# Reading a Nanobody's Interface with the GspL/EpsL Periplasmic Domain

The target is the GspL/EpsL periplasmic domain-containing protein from Enterobacteriaceae, perhaps only one domain of it.

Target sequence: YNEAVPLLYHLQTLLLEHPELQLMEANYSQKQKSLTLKMSAKSEANIDRFCELTQSWLPMEKTEKDPVSGVWTVRNSGK

Starting nanobody, numbered sequentially along the chain: QVQLQESGGGLVQAGGSLRLSCAAAGRTGIVLVMGWFRQAPGKEREFVGTMLWGIGRTYYADSVKGRFIISRDNAKNTVYLQMNSLKPEDTAVYYCAAGFNNSRDESAFAYWGQGTQVTVSS

Modelled complex:
Amino acid sequence: YNEAVPLLYHLQTLLLEHPELQLMEANYSQKQKSLTLKMSAKSEANIDRFCELTQSWLPMEKTEKDPVSGVWTVRNSGK
Amino acid sequence: QVQLQESGGGLVQAGGSLRLSCAAAGRTGIVLVMGWFRQAPGKEREFVGTMLWGIGRTYYADSVKGRFIISRDNAKNTVYLQMNSLKPEDTAVYYCAAGFNNSRDESAFAYWGQGTQVTVSS
């Protein structure tokens, strides 16, 4: 949990700096030690940039886009 | 999935104080913003204030700024609304809300409590 506080601070700071990104859902699985984010953006490039900006403190990978909603799933496996 | 439960509402005299609590529970869901909205009879629900959970910064509606204070207890996943110098126009159902994006717009909040009544008598 001590590690979680710095993560939330960094994530929220980044989202404030990038209003083209909207976080729609966030889930953390203690069992799998993974963080999953559902995000909308004006373009896929915005999601790719998000993943680049998080690499230094939380490696995130774009995993899928919901074909109905257009929302991207971005995941860190926690390893 | 986050479940919110408000408590602390009641009847109070004008000029008095009241503290509302909102406890957040959930197995896997995370939120980044928690806040308070209120709805007076016959009016639309309006923004009261929010706290950015990661950063700890607070924002308030002009009508309550300086009188209402949002605080948190991280260990209990609880946010508080301390309401001071209460006025009859503060009478409303107060709702706890939670979401992910910094916004004053209620549509940006994914999770809502059931509401707690605050009545300020003159």
């Amino acid at each position: 949990y001590n590690e979680a506080v710095p993560l939330l601070y960094h994530l929220q700071t980044l989202l404030l700096e990038h209003p083209e990104l909207q976080l729609m859902e966030a889930n953390y699985s203690q069992k799998q030690k993974s963080l999953t984010l559902k995000m909308s953006a004006k373009s896929e490039a915005n999601i790719d940039r998000f993943c680049e900006l998080t690499q230094s403190w939380l490696p995130m990978e774009k995993t899928e886009k919901d074909p109905v909603s257009g929302v991207w799933t971005v995941r860190n496996s926690g390893k | 999935q986050v479940q919110l439960q408000e408590s602390g509402g009641g009847l109070v005299q004008a000029g008095g104080s009241l503290r509302l609590s909102c406890a957040a529970a959930g197995r896997t869901g995370i939120v980044l913003v928690m806040g308070w909205f209120r709805q007076a009879p016959g009016k639309e629900r309006e923004f009261v204030g929010t706290m950015l959970w990661g950063i700890g910064r607070t924002y308030y509606a002009d009508s309550v700024k300086g009188r209402f204070i949002i605080s948190r207890d991280n260990a209990k996943n609880t946010v508080y609304l301390q309401m001071n110098s209460l006025k009859p126009e503060d009478t409303a159902v107060y709702y706890c809300a939670a979401g992910f994006n910094n916004s004053r717009d209620e549509s940006a909040f994914a999770y809502w409590g059931q509401g707690t009544q605050v009545t300020v008598s003159s």

Nothing here is measured: the structures are computed, and the effect of each mutation is inferred from how favorably a structure prediction model rates the resulting interface.

## 1. L32Y with G54I

The first mutant carries two mutations. L32, in CDR1, sits against the target's L8, L11 and L23, and its backbone hydrogen-bonds to Q12. G54, in CDR2, offers only a backbone hydrogen bond, also to Q12. My supervisor asks me to check this one: is the L32Y, G54I version a better binder than the baseline, here the starting design?

Prediction: No, it's a poorer binder, and the baseline stays. The model finds no reliable placement for this mutant, so there are no new contacts to read. Both new side chains are bulkier, which may be hard to fit here, but the pair can't be split.

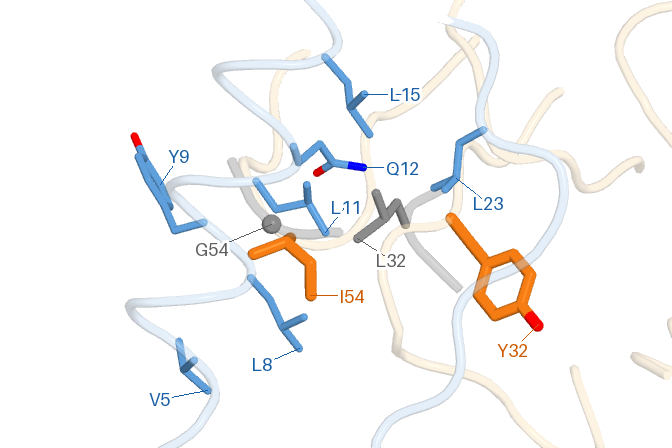
Close-up of L32Y and G54I, with the old side chains in gray, the new ones in orange and target residues V5, L8, Y9, L11, Q12, L15 and L23 in blue. Dashes in these pictures mark polar contacts in a single prediction; the discussion ignores those that don't recur across predictions.

## 2. T28R with F100K

Now a CDR1 and a CDR3 mutation together. T28 hydrogen-bonds to the target's N27 and pairs backbone to backbone with Y28. F100 lies across a strand of the target, touching L23, M24, E25 and A26. Can I order T28R, F100K without worrying about losing binding?

Prediction: No, binding likely drops, and by a large margin. The baseline is unchanged. Again the model gives no trustworthy pose. Exchanging an aromatic ring for a charged chain probably costs greasy contact, yet this mutant alone can't say which mutation does the damage.

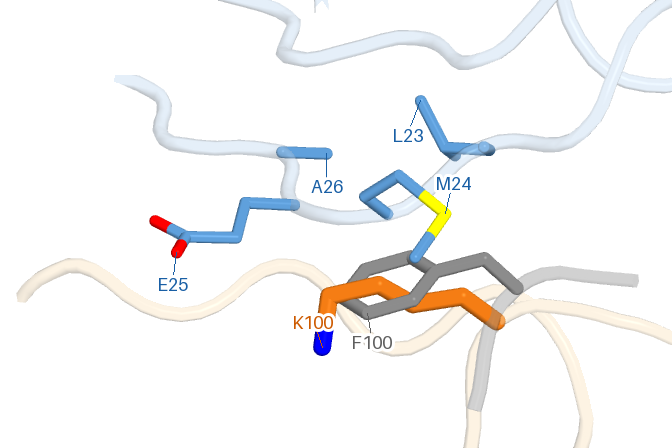
Close-up of F100K beside target residues L23, M24, E25 and A26.

## 3. L32S

Back to L32 in CDR1, this time alone. Its side chain rests among the target's L8, L11 and L23, while its backbone holds Q12. Serine is small and polar. Any binding benefit from L32S?

Prediction: None. It's a liability, and the baseline stands. The mutant's position on the target is not resolved with confidence. A likely reason is that serine is too short and too polar to replace leucine among three leucines.

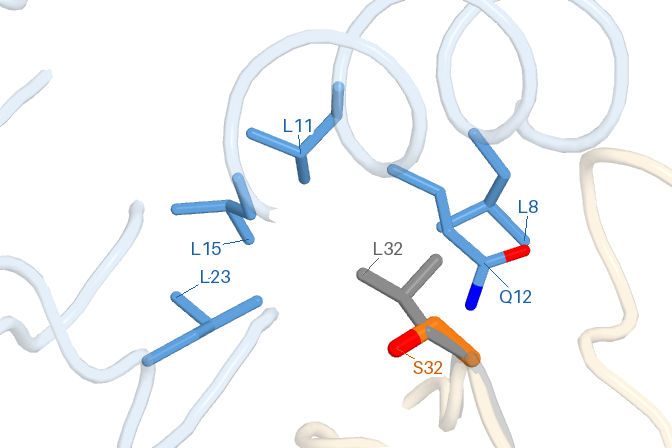
Close-up of L32S beside target residues L8, L11, Q12, L15 and L23.

## 4. I55T

I55, in CDR2, lies against Y9 and Q12 on a target helix, and its backbone hydrogen-bonds to Q12. Threonine keeps the branched shape but swaps a carbon group for a hydroxyl. Does the I55T mutant outperform the baseline at binding?

Prediction: No, it underperforms, so the baseline carries on. No dependable pose emerges, and the contacts can't explain the result directly. The plausible inference is that threonine offers less greasy surface to this helix.

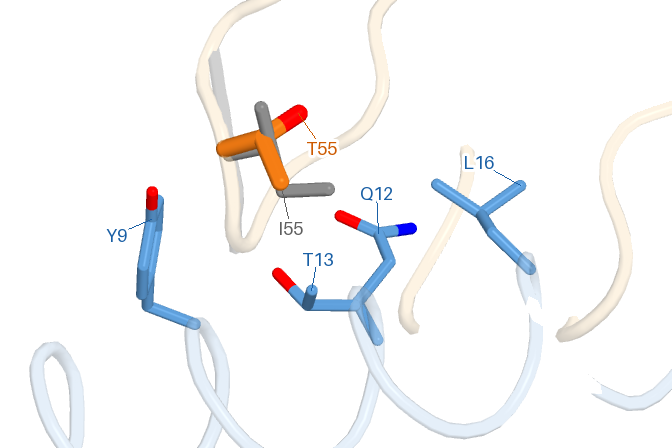
Close-up of I55T beside target residues Y9, Q12, T13 and L16.

## 5. L52Q

L52, also in CDR2, touches Q12 and L16 on the same target helix. Glutamine is similar in length but polar. True or false: L52Q strengthens binding to the target.

Prediction: False; binding gets much weaker. The baseline remains in place. The model can't place this mutant confidently. Glutamine might look like a partner for the target's Q12, but a polar group beside L16 probably pays a price for leaving water.

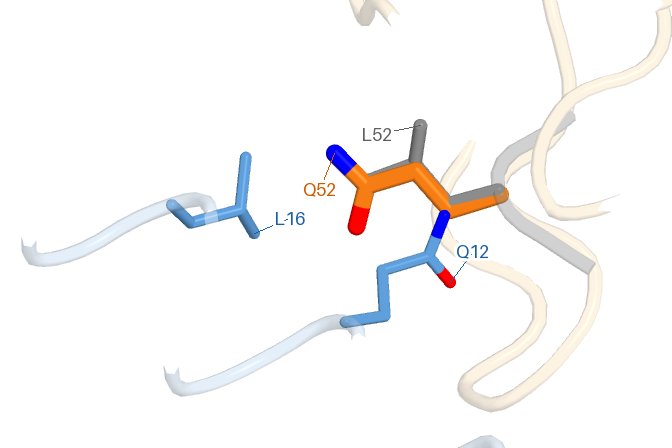
Close-up of L52Q, with the mutant laid onto the earlier design's pose, beside target residues Q12 and L16.

## 6. G29T

G29, in CDR1, has no side chain and makes only slight contact with the target's A26 and N27. Threonine adds a small side chain with a hydroxyl. Is the G29T mutant a better binder than the baseline?

Prediction: Yes, it's the better binder, and it becomes the new baseline. T29 now hydrogen-bonds to N27. The likely reason is simple: a small polar side chain gives a polar target residue something to bond with, where glycine has nothing to offer.

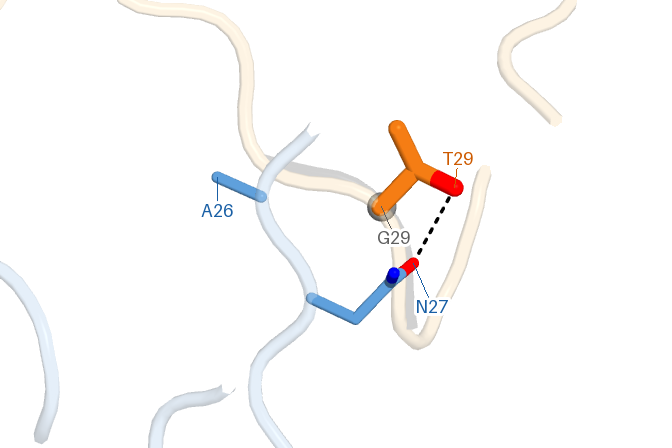
Close-up of G29T beside target residues A26 and N27.

## 7. G54A

G54, in CDR2, contributes a backbone hydrogen bond to the target's Q12. Alanine adds a single methyl group. Can I order G54A without worrying about losing binding?

Prediction: Yes, binding should hold steady. As there is no gain, the baseline keeps its glycine. A54 retains the backbone bond and also touches L8 and Q12. The extra contact is probably too small to matter much.

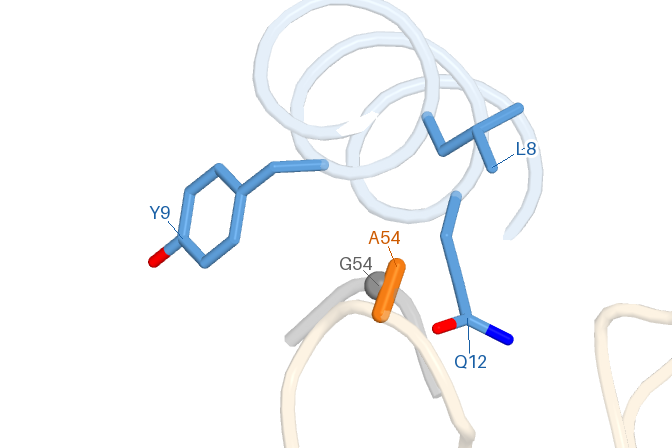
Close-up of G54A beside target residues L8, Y9 and Q12.

## 8. L32I

L32 comes up again, with its neighbors L8, L11 and L23 on the target and its backbone bond to Q12. Isoleucine is just as greasy and the same size, but branches differently. Any binding benefit from L32I?

Prediction: None. It's a liability, and the baseline holds. I32 keeps L8, L23 and the backbone bond, and touches Q12, but no longer reaches L11. Elsewhere, the binder's I30 loses L8 and N101 loses its hydrogen bond to Q22. Shape, not greasiness alone, seems to count here.

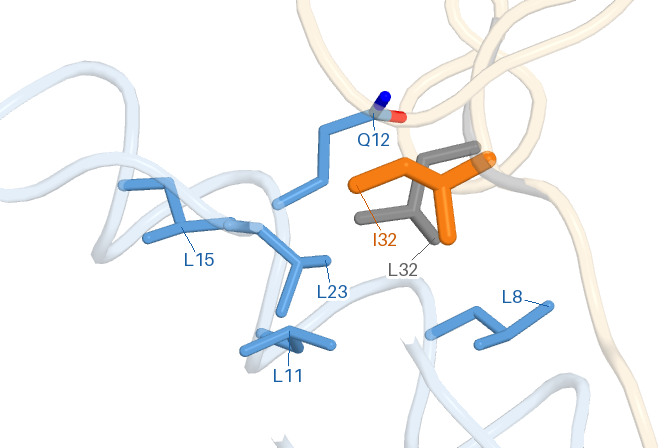
Close-up of L32I beside target residues L8, L11, Q12, L15 and L23.

## 9. I30M with G54R

Two mutations arrive together. I30, in CDR1, sits against the target's Y1, L8, A26 and Y28, and pairs with A26 backbone to backbone. G54, in CDR2, supplies its backbone bond to Q12. Does the I30M, G54R mutant outperform the baseline at binding?

Prediction: No, it underperforms badly, and the baseline survives. The pose is too uncertain to read. A long, charged arginine in place of glycine could well be troublesome next to a greasy helix, but I30M may share the blame.

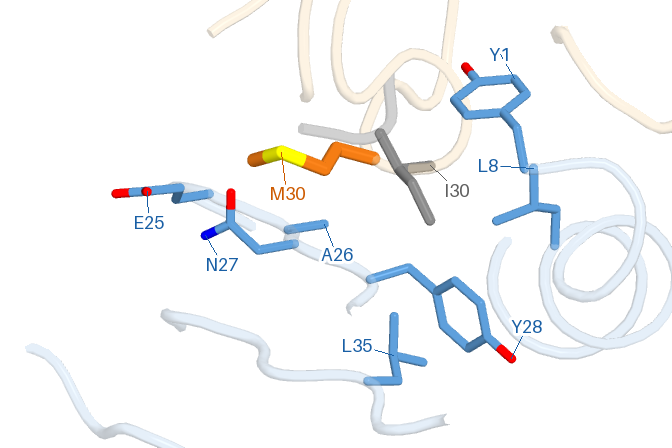
Close-up of I30M, with the mutant laid onto the earlier design's pose, beside target residues Y1, L8, E25, A26, N27, Y28 and L35.

## 10. L52W

L52, in CDR2, touches the target's Q12 and L16. Tryptophan is greasy too, and far larger. True or false: L52W strengthens binding to the target.

Prediction: False; binding gets much weaker, so L52 stays in the baseline. No settled pose is available to show where the ring goes. The likely trouble is bulk, since tryptophan needs much more room than leucine.

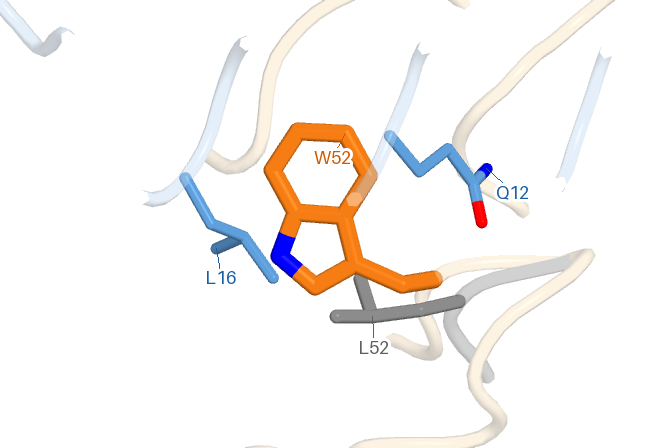
Close-up of L52W beside target residues Q12 and L16.

## 11. L52F

The same CDR2 leucine, the same two target partners, Q12 and L16, but now a mid-sized aromatic ring. Is the L52F version a better binder than the baseline?

Prediction: No, it's a poorer binder, and the baseline is kept. F52 still touches both Q12 and L16, so the list of contacts doesn't explain the loss. A flat ring may simply fit less well than leucine's compact branch.

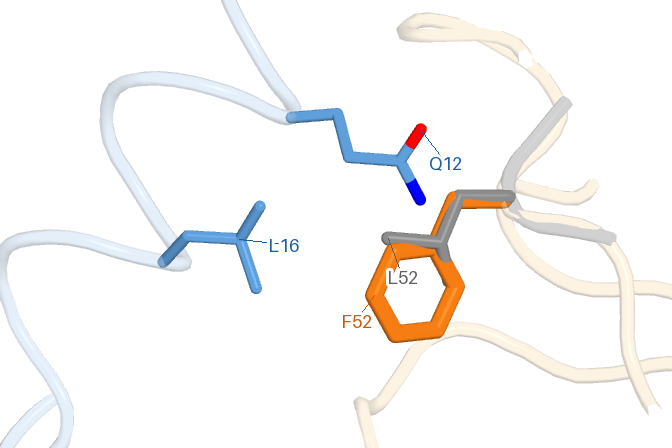
Close-up of L52F beside target residues Q12 and L16.

## 12. T28R

In the current baseline, T28 in CDR1 meets the target through a backbone-to-backbone hydrogen bond with Y28. Arginine is long and positively charged. Can I order T28R without worrying about losing binding?

Prediction: Yes, binding should hold steady, though with no gain the baseline keeps T28. R28 preserves the backbone bond and adds no listed contact. Since the backbone does the work, the side chain probably has some freedom.

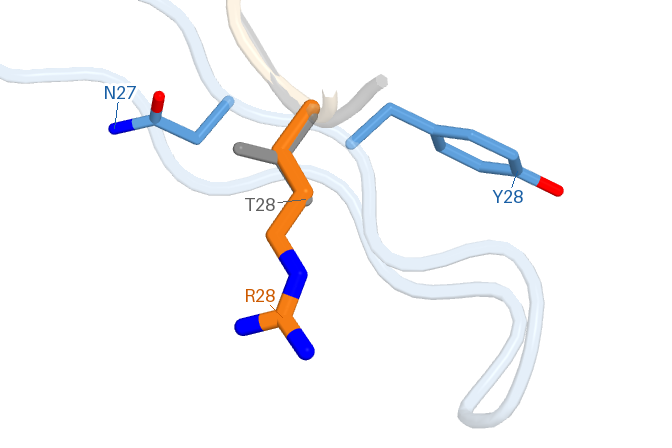
Close-up of T28R beside target residues N27 and Y28.

## 13. T29L with G54I

T29, in CDR1, hydrogen-bonds to the target's N27; G54, in CDR2, bonds to Q12 through its backbone. Both become greasy side chains. Any binding benefit from T29L, G54I?

Prediction: None. It's a serious liability, and the baseline stands. L29 touches E25 instead of bonding to N27. I54 gains L8 and Y9 and keeps the backbone bond. Meanwhile T28 loses its backbone bond to Y28, L32 loses L8, and L52 loses Q12. New greasy contacts don't seem to repay those losses, and the two mutations can't be judged separately.

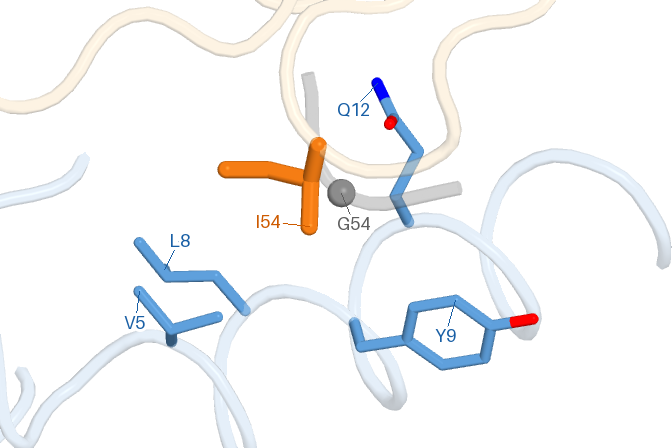
Close-up of G54I beside target residues V5, L8, Y9 and Q12.

## 14. I55T

This CDR2 mutation returns on a changed baseline, where I55 touches the target's Y9, Q12 and L16 and keeps its backbone bond to Q12. Does the I55T mutant outperform that baseline at binding?

Prediction: No, it underperforms, and I55 is retained. This time the pose is readable: T55 keeps Y9, Q12 and the backbone bond but loses L16, while the binder's N101 loses contact with L23. A less greasy side chain plausibly suits L16 less well.

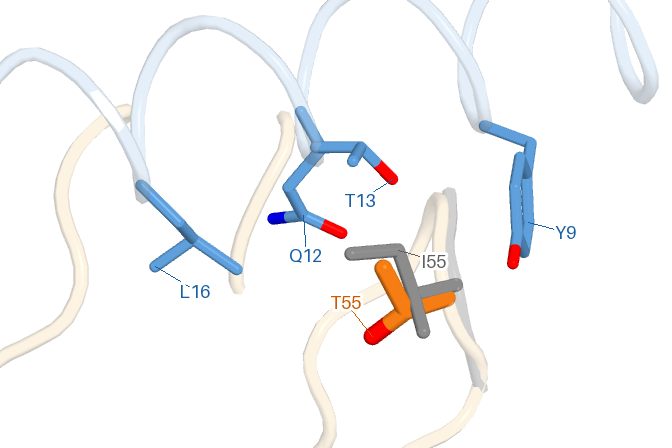
Close-up of I55T beside target residues Y9, Q12, T13 and L16.

## 15. T29W

T29 in CDR1 holds the target's N27 by a hydrogen bond. Tryptophan offers a large ring instead. True or false: T29W strengthens binding to the target.

Prediction: False; binding gets much weaker, and the baseline keeps T29. W29 touches E25 and N27, but the hydrogen bond is gone. Elsewhere I30 loses Y28, and N101 and N102 lose L23 and L16. The large ring probably disturbs its surroundings more than its own contacts repay.

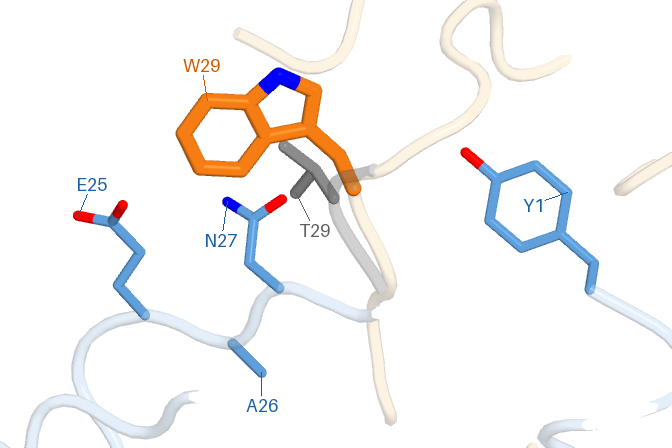
Close-up of T29W beside target residues Y1, E25, A26 and N27.

## 16. T28E with N102K

T28, in CDR1, pairs with the target's Y28 through its backbone. N102, in CDR3, touches L16. Each becomes a longer, charged residue. Is the T28E, N102K version a better binder than the baseline?

Prediction: Yes, it's the better binder, and both mutations enter the new baseline. E28 keeps the backbone bond and its side chain now touches Y28; K102 still touches L16. Longer chains may offer more contact at these sites, but credit belongs to the pair, not to either one.

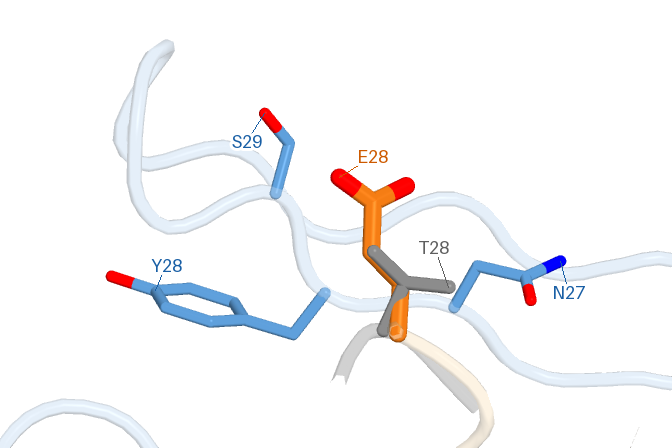
Close-up of T28E beside target residues N27, Y28 and S29.

## 17. W53L

W53, in CDR2, is a large aromatic residue, yet its one listed contact is a backbone hydrogen bond to the target's Q12. Can I order W53L without worrying about losing binding?

Prediction: Yes, binding should improve, and L53 joins the baseline. L53 makes the same backbone bond and nothing new, so the contacts don't explain the gain. Perhaps a smaller greasy side chain is easier to accommodate here.

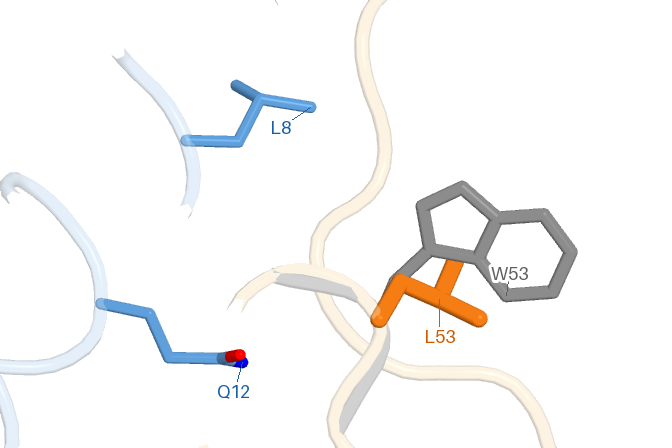
Close-up of W53L beside target residues L8 and Q12.

## 18. F100K

F100, in CDR3, spans the target's L23, M24, E25 and A26. Here lysine replaces it without any companion mutation. Any binding benefit from F100K?

Prediction: None. It's a heavy liability, and the baseline keeps F100. K100 still touches L23, M24 and E25 but loses A26. T29 loses its bond to N27, L52 loses L16, and N101 loses its bond to Q22. A charged, flexible chain probably can't stand in for the greasy ring, even with E25 nearby.

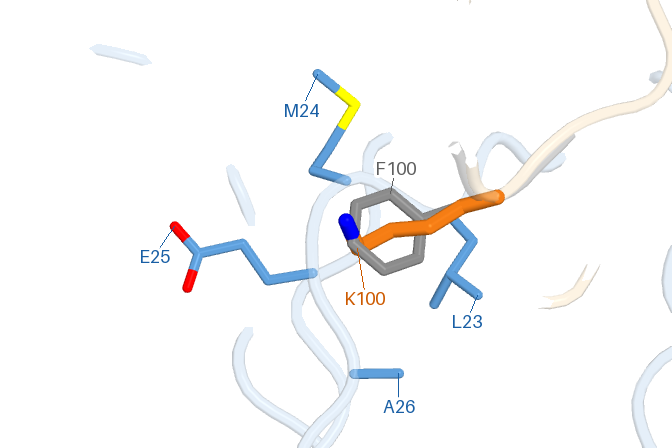
Close-up of F100K beside target residues L23, M24, E25 and A26.

## What this target wants from a binder

The last baseline is the overall best, predicted to be far better than the start. It carries T28E, G29T, W53L and N102K.

Final sequence: QVQLQESGGGLVQAGGSLRLSCAAAGRETIVLVMGWFRQAPGKEREFVGTMLLGIGRTYYADSVKGRFIISRDNAKNTVYLQMNSLKPEDTAVYYCAAGFNKSRDESAFAYWGQGTQVTVSS

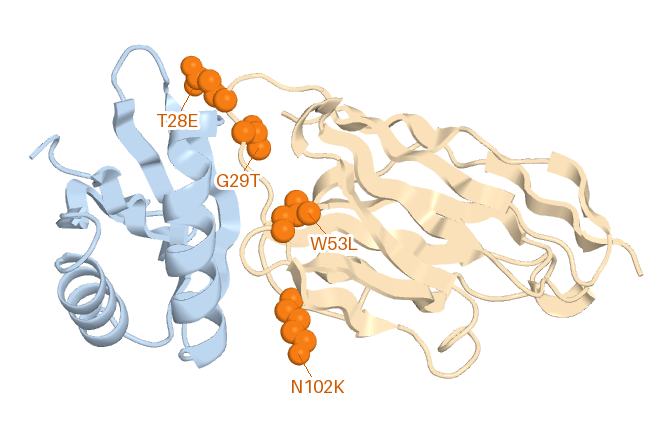
The whole final complex, with the target in pale blue, the binder in pale orange and the side chains that differ from the start as orange spheres.

The predictions favor a greasy core held by L32, L52, I55 and F100. L32 faces the target's L8, L11 and L23, and serine and even isoleucine do worse there. L52 meets Q12 and L16, where polar glutamine and the larger phenylalanine and tryptophan all lose. I55 prefers to stay greasy, as threonine falls short on both baselines. F100 wants to remain aromatic, or at least not become lysine.

Around that core, small or polar residues do well. Position 29 favors threonine, which can bond to N27; tryptophan is far worse, and leucine fails in a pair. Position 28 tolerates arginine, and glutamate belongs to a winning pair with K102, so the share of each is unknown. Position 53 favors leucine over tryptophan, for reasons the contacts don't show.

Position 54 accepts glycine or alanine. Larger residues there appear only in losing pairs, so caution is reasonable but unproven. The same doubt covers methionine at position 30. Overall, the predictions advise against placing polar or charged groups in the greasy core, adding bulk at positions 29 and 52, or giving up the hydrogen bonds to Q12 and N27.